# Designing a minibinder against archemetzincin

A tyrosine on a loop of the target, surrounded by side chains from the binder's helices, is the landmark of this site. The target is archemetzincin from a Spirochaetota bacterium, and the binder is an 82-residue miniprotein. A structure prediction model supplies every structure and binding outcome here, so none of them is a measurement.

Target: MLWLKSALTDTLNCDVSLRDSISLPSEWYNSARGQYCGVDFLRALEHIPRKDYGPILGVADVNCYACGLNFVFGLADPYTGVALVALPRLRQSFYGLAEDEELFRQRALKEAVHELGHTLGLGHCTDTLCVMHFSNMLNDTDRKSANYCELCKRKIGVK

Starting binder: MSEISEEQFKAIVKVFLEHAKGDEDFKEKLKEILASGAKDEKKREEYLKIRREYIRKKSKRREFYLVIFLKKGPLGILLVLI

A model of the two together, with the target as the first chain:
Amino acid sequence: MLWLKSALTDTLNCDVSLRDSISLPSEWYNSARGQYCGVDFLRALEHIPRKDYGPILGVADVNCYACGLNFVFGLADPYTGVALVALPRLRQSFYGLAEDEELFRQRALKEAVHELGHTLGLGHCTDTLCVMHFSNMLNDTDRKSANYCELCKRKIGVK
Amino acid sequence: MSEISEEQFKAIVKVFLEHAKGDEDFKEKLKEILASGAKDEKKREEYLKIRREYIRKKSKRREFYLVIFLKKGPLGILLVLI
């Protein structure tokens, strides 16, 4: 995960602090679905101390769902400023295809920047090349850049 | 997602108030939300507006926190048969 920390630092022009890892409680696993509940991750993140109330991104290499959805690539809570990225479905190997590490890393970065955008107060953007454009499927993610567009940058005060 | 309860919302606002202690303008705005008798929807929208303004004002050199969740604990079980 050092690659994601470095990529976020460069893409967002920010400081990224790696905190202690959290062991997954078995009770977060829904055995009937074969998935973890993403909301439980957000609740755990809320309690981590933060200087300047900065956003927290959780990263989990497990298949996740959220209430009312069959799965999620990520999830954000704008009230508490925490977000999650779930990695398995971003891999080609999840779909029975040959693994592509570069594609996986680009997808993870884009999803991370997207969910962090929600924690910064951004909604979805109509610009299909903006990272804040809603991705219904991975093709949408692959099409967009990892960057906020100029309009979204102005909304959150980022150069 | 489900609407958050008034109790949960007040707890969230109180956490933010602790972060805003050194910023009198934001502190007063958050206290007004806690004291408000306005409808829940309007209070939540005003909170999100205040949060966006706070983050924008403080974010010249933002610090983001990254947390990795692990299926196994940070220590593997070392089987030492001594």
């Amino acid at each position: 995960m050092l690659w994601l920390k470095s990529a976020l630092t460069d893409t967002l022009n920010c400081d990224v602090s790696l905190r202690d890892s959290i062991s997954l409680p078995s009770e977060w696993y829904n055995s009937a679905r074969g998935q973890y509940c993403g909301v439980d991750f957000l609740r755990a993140l809320e309690h981590i101390p933060r200087k300047d109330y900065g956003p927290i991104l959780g990263v989990a290499d497990v298949n996740c769902y959220a209430c009312g959805l069959n799965f999620v690539f990520g999830l954000a809570d704008p009230y508490t400023g925490v977000a999650l990225v779930a990695l398995p479905r971003l891999r080609q190997s999840f779909y029975g295809l040959a693994e592509d590490e570069e594609l996986f890393r680009q997808r993870a970065l884009k999803e991370a920047v997207h969910e962090l955008g929600h924690t910064l107060g951004l909604g979805h953007c109509t610009d299909t090349l903006c990272v804040m454009h809603f991705s219904n499927m991975l093709n949408d993610t692959d099409r967009k850049s990892a960057n906020y567009c100029e309009l979204c940058k102005r909304k959150i005060g980022v150069k | 997602m489900s609407e958050i309860s008034e109790e949960q919302f007040k707890a969230i606002v109180k956490v933010f108030l602790e972060h805003a202690k050194g910023d009198e303008d934001f502190k007063e705005k958050l206290k007004e939300i806690l004291a408000s008798g306005a409808k829940d929807e309007k209070k939540r929208e005003e909170y999100l507006k205040i949060r966006r303004e706070y983050i924008r004002k403080k974010s010249k050199r933002r610090e983001f926190y990254l947390v990795i969740f692990l299926k196994k604990g940070p220590l593997g079980i070392l089987l030492v048969l001594i």

That tyrosine is target Tyr79. Binder helices 1 and 3 cover it and target Tyr53, while binder residues 63 to 69 form a strand that pairs with a target strand on either side. Each variant makes one change to the template, meaning the best design so far, and is compared with it.

## The helix beside target Tyr53

His19Tyr changes a helix 1 residue that rests against target Tyr53. The variant outperforms the starting design in silico and becomes the template. Binder Tyr19 keeps that contact, packs against target Arg50 and hydrogen-bonds to its backbone, although binder Arg51 loses a hydrogen bond to the backbone of target Pro78. The longer, hydroxyl-tipped side chain probably reaches a part of the loop that histidine cannot.

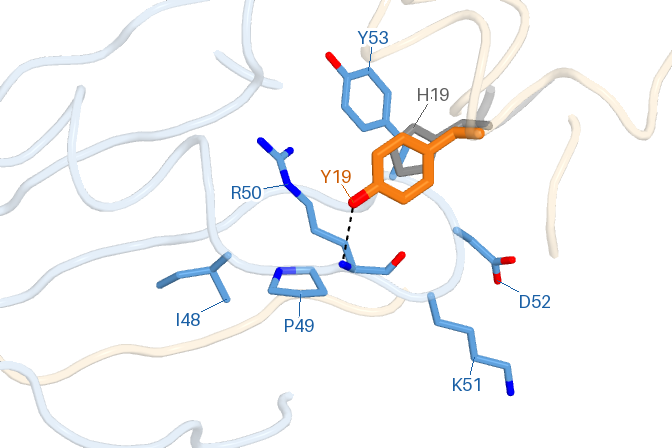
His19Tyr near target Arg50 and Tyr53, with the old side chain in gray, the new one in orange and target residues in blue. In every panel, a dashed line is a polar contact in that particular model; some don't hold up in repeat predictions, and the text doesn't count them.

## The strand and its adjoining loop

Glu63Asp shortens a residue at the start of the binder strand that touches target Asp15 and hydrogen-bonds to target Ser17. It is predicted to impair binding severely, and the model cannot place the binder reliably. The shorter side chain may fall short of Ser17 while holding its negative charge awkwardly near Asp15.

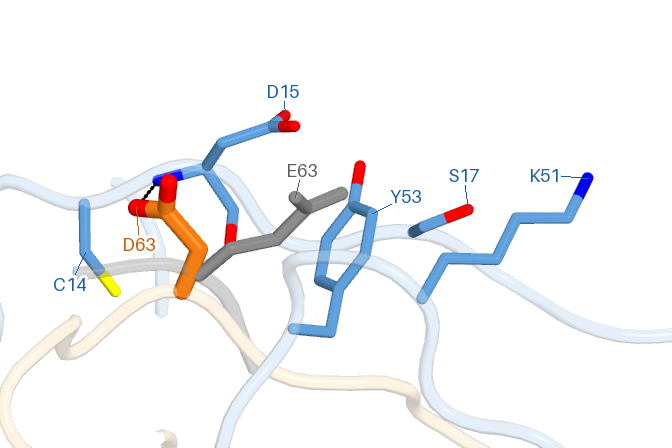
Glu63Asp with target Asp15 and Ser17.

Leu66Ile alters a mid-strand residue lying against target Lys5, Val16, Leu18 and Leu57. The modelled interaction is essentially unchanged, so the template keeps leucine. Isoleucine preserves the backbone pairing with target Ser17 and Arg19 and trades Leu57 for Leu8, apparently an even exchange of hydrophobic contacts.

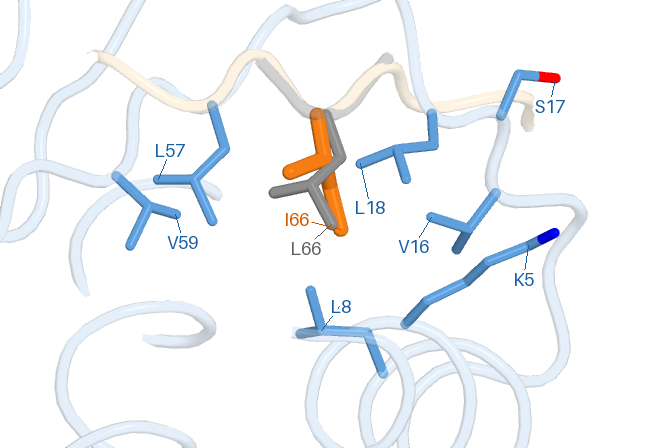
Leu66Ile among target Lys5, Leu8, Val16, Leu18 and Leu57.

Just past the strand, Lys71Asn replaces a loop residue that touches target Leu24 and Val62. This variant runs level with the template in silico and is not carried forward. Asparagine reaches only Leu24, which suggests that neither the Val62 contact nor the positive charge contributes much.

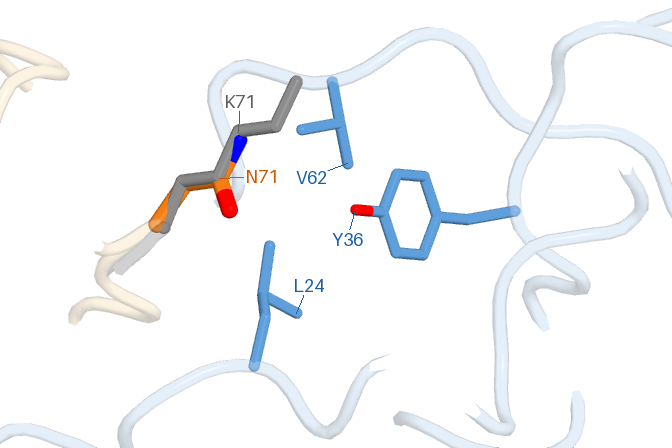
Lys71Asn beside target Leu24 and Val62.

Phe64Trp enlarges a strand residue seated in a hydrophobic pocket of target Leu12, Cys14, Pro55, Leu116 and Leu120. The modelled interaction gets much weaker, with no dependable arrangement of the complex. The indole is probably too large, and crowding here could disturb this residue's backbone pairing with target Asp15 and Ser17.

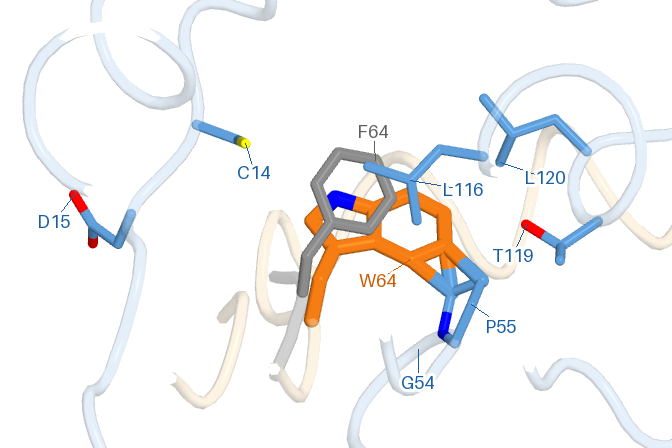
Phe64Trp with target Cys14, Pro55, Leu116 and Leu120.

Phe64Tyr adds just a hydroxyl to the ring in the same pocket. It underperforms badly in silico, leaving the binder's position uncertain. The pocket may have no room beyond phenylalanine, and a buried hydroxyl is costly unless it finds a hydrogen-bond partner.

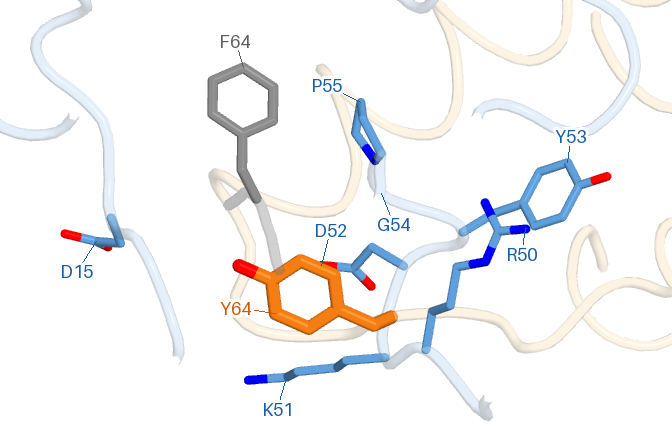
Phe64Tyr laid onto the template's pose, with target Asp15, Tyr53, Gly54 and Pro55.

Glu63Gln removes the charge but keeps the length of the side chain that contacts target Asp15 and Ser17. Predicted binding holds steady, and glutamate stays in the template. Glutamine gives up the Ser17 hydrogen bond, makes one to the backbone of Asp15 and touches target Asp52. Elsewhere, binder Tyr47 and Tyr54 pick up target Tyr53, and binder Arg51 regains its bond to target Pro78, with no net benefit. Taken with the aspartate result, this suggests that reach matters more than charge at position 63.

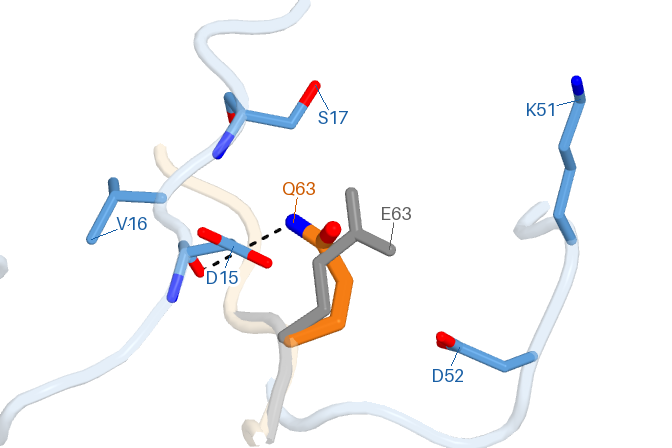
Glu63Gln near target Asp15, Ser17 and Asp52.

Phe64Val puts a small, branched side chain in place of the ring that spans the pocket from target Leu12 to Leu120. In silico it neither gains nor loses appreciably, so the template is unchanged. Valine keeps the backbone pairing but packs only against target Cys14 and Leu116, while binder Arg56 gains a hydrogen bond to the backbone of target Lys155. Valine's preference for strands may offset the lost packing, and the pocket seems to tolerate underfilling better than overfilling.

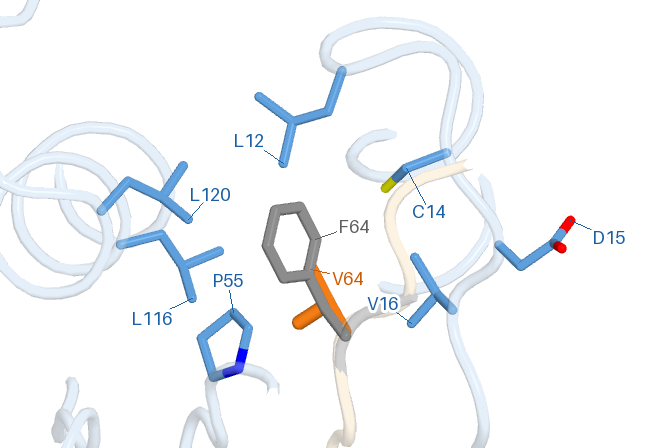
Phe64Val in the pocket of target Leu12, Cys14, Pro55, Leu116 and Leu120.

## Helix 3 and the strand's hydrophobic side chains

Arg51Leu changes a helix 3 residue that packs against target Tyr53 and hydrogen-bonds to the backbone of target Thr119, while sitting near the like charge of target Arg50. A large loss of binding is predicted, and no convincing complex emerges. Leucine removes the possible repulsion but cannot donate a side-chain hydrogen bond, which is probably the greater cost.

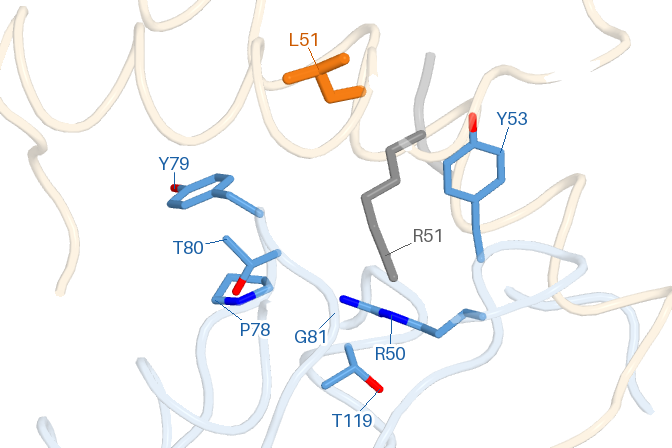
Arg51Leu with target Arg50, Tyr53, Pro78 and Thr119.

Val67Phe brings a ring to a strand position that touches target Arg19, Ile22 and Leu45 and pairs with the backbone of target Leu57 and Val59. The variant falls far behind the template in silico, with no trustworthy docking. A space suited to valine probably cannot take phenylalanine without pushing the paired strands apart.

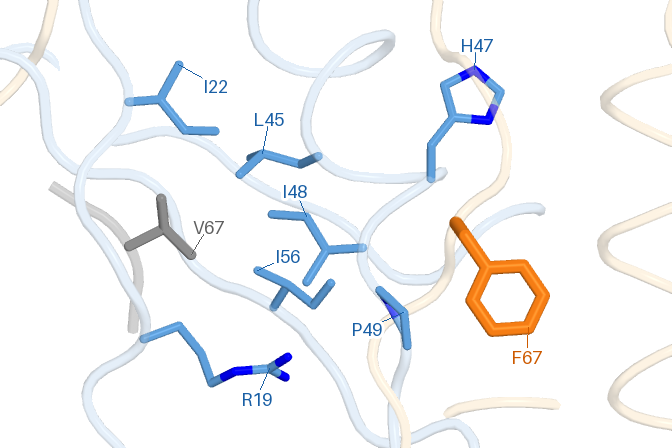
Val67Phe superimposed on the template's pose, with target Arg19, Ile22, Leu45 and Ile48.

Arg51Ile offers a branched hydrophobic replacement for the arginine that contacts target Tyr53 and Thr119. Here too the modelled interaction weakens sharply and the binder's placement is unresolved. Isoleucine is less comfortable in helices, but since leucine fares similarly, the missing long, polar side chain is the likelier cause.

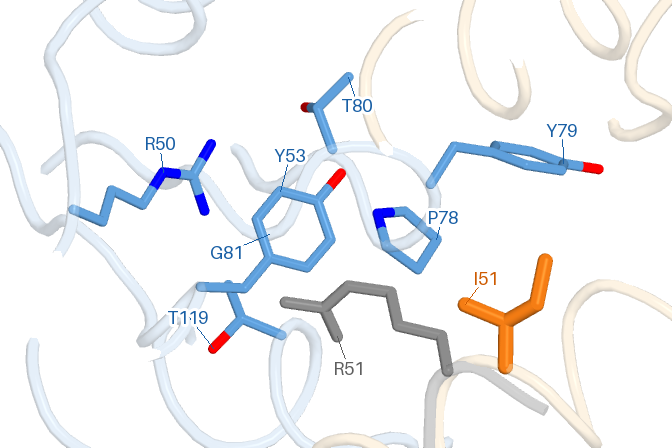
Arg51Ile laid onto the template's pose, with target Arg50, Tyr53, Pro78 and Thr119.

Leu66Phe adds bulk where the binder meets target Lys5, Val16, Leu18 and Leu57. It is predicted to impair binding heavily, and the model settles on no reliable complex. Because isoleucine is tolerated, the trouble is probably the size and rigidity of the ring.

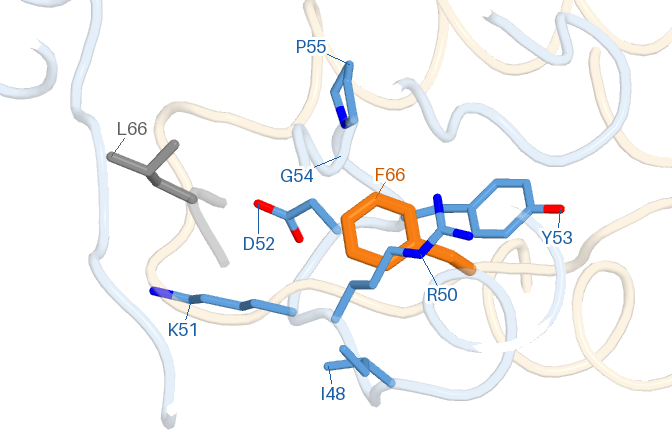
Leu66Phe superimposed on the template's pose, with target residues from Arg50 to Pro55.

Ile55Leu reshapes a helix 3 side chain that touches target Tyr53. The modelled interaction gets stronger, and this variant becomes the template. Binder Leu55 packs against target Leu120 instead, while binder Val15 picks up Tyr53 and binder Arg56 bonds to the backbone of target Arg154. A salt bridge between binder Arg61 and target Asp15 is lost. Leucine's better fit to a helix and its hydrophobic partner may explain the gain, though several contacts shift together.

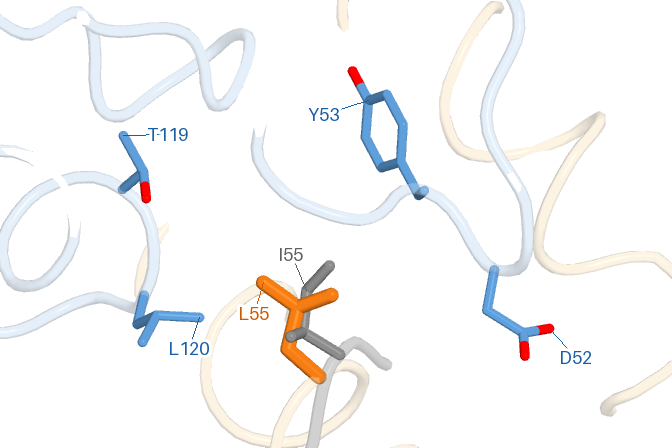
Ile55Leu near target Tyr53 and Leu120.

Arg51Gln puts a shorter, neutral hydrogen-bond donor in place of the arginine, which still lies near target Arg50 and bonds to the backbone of target Thr119. The variant underperforms the new template by a wide margin in silico and yields no credible complex. Polarity alone seems insufficient. Like leucine and isoleucine, glutamine lacks the reach and charged guanidinium group that let arginine engage backbone carbonyls.

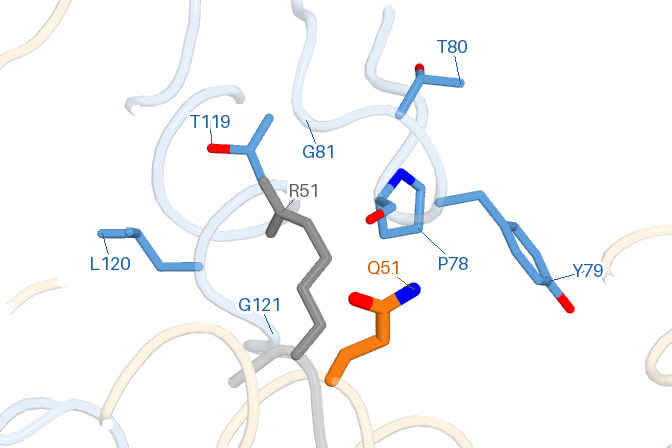
Arg51Gln with target Pro78, Tyr79, Thr119 and Leu120.

Phe64Ile swaps the ring contacting target Leu12, Cys14, Pro55, Leu116 and Leu120 for a branched aliphatic side chain. This is predicted to improve binding, and the change is kept. Isoleucine retains the backbone pairing and touches Cys14, Leu116 and Pro55, the last of which valine misses. Binder Arg51 also gains hydrogen bonds to the backbone of target Tyr53 and Pro78. Isoleucine plausibly combines valine's strand preference with better filling of the pocket, although valine's result comes from a template without Ile55Leu, so the comparison is imperfect.

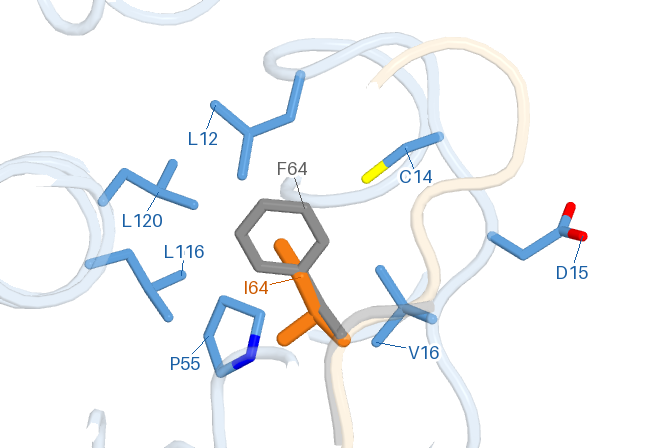
Phe64Ile among target Leu12, Cys14, Pro55, Leu116 and Leu120.

## The whole interface

The best design carries His19Tyr, Ile55Leu and Phe64Ile. It far outperforms the starting binder in silico, and its interface is predicted with confidence.

Final binder: MSEISEEQFKAIVKVFLEYAKGDEDFKEKLKEILASGAKDEKKREEYLKIRREYLRKKSKRREIYLVIFLKKGPLGILLVLI

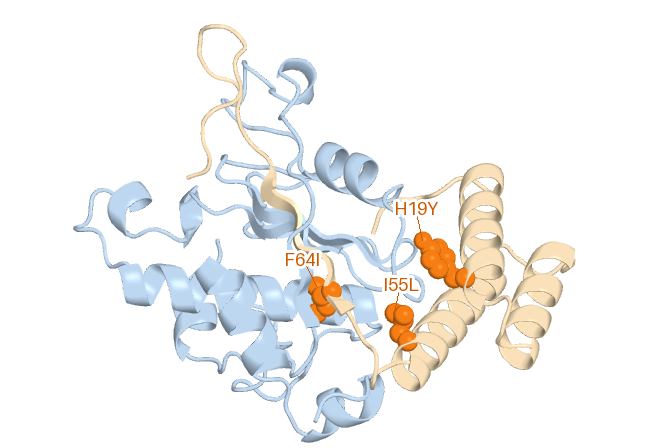
The final complex, with the target in pale blue, the binder in pale orange and side chains that differ from the start as orange spheres.

## What this target wants

The predictions favor a binder strand paired on both edges with the target and carrying modestly sized hydrophobic side chains: isoleucine at 64, leucine or isoleucine at 66, and valine at 67. Avoid tryptophan or tyrosine at 64 and phenylalanine at 66 or 67. Binder position 63 accepts glutamate or glutamine but not the shorter aspartate, while position 71 takes lysine or asparagine about equally well.

On the helices, the models favor tyrosine at binder position 19 to reach the backbone of target Arg50, and leucine at 55 to meet target Leu120. The binder residues around target Tyr79, and binder Phe69 in its broad hydrophobic patch, make extensive contacts but are untested here. Keep binder Arg51, which bonds to the backbone of target Tyr53, Pro78 and Thr119 in the final model. Despite the positive charge nearby, replacing it with leucine, isoleucine or glutamine is predicted to impair binding severely.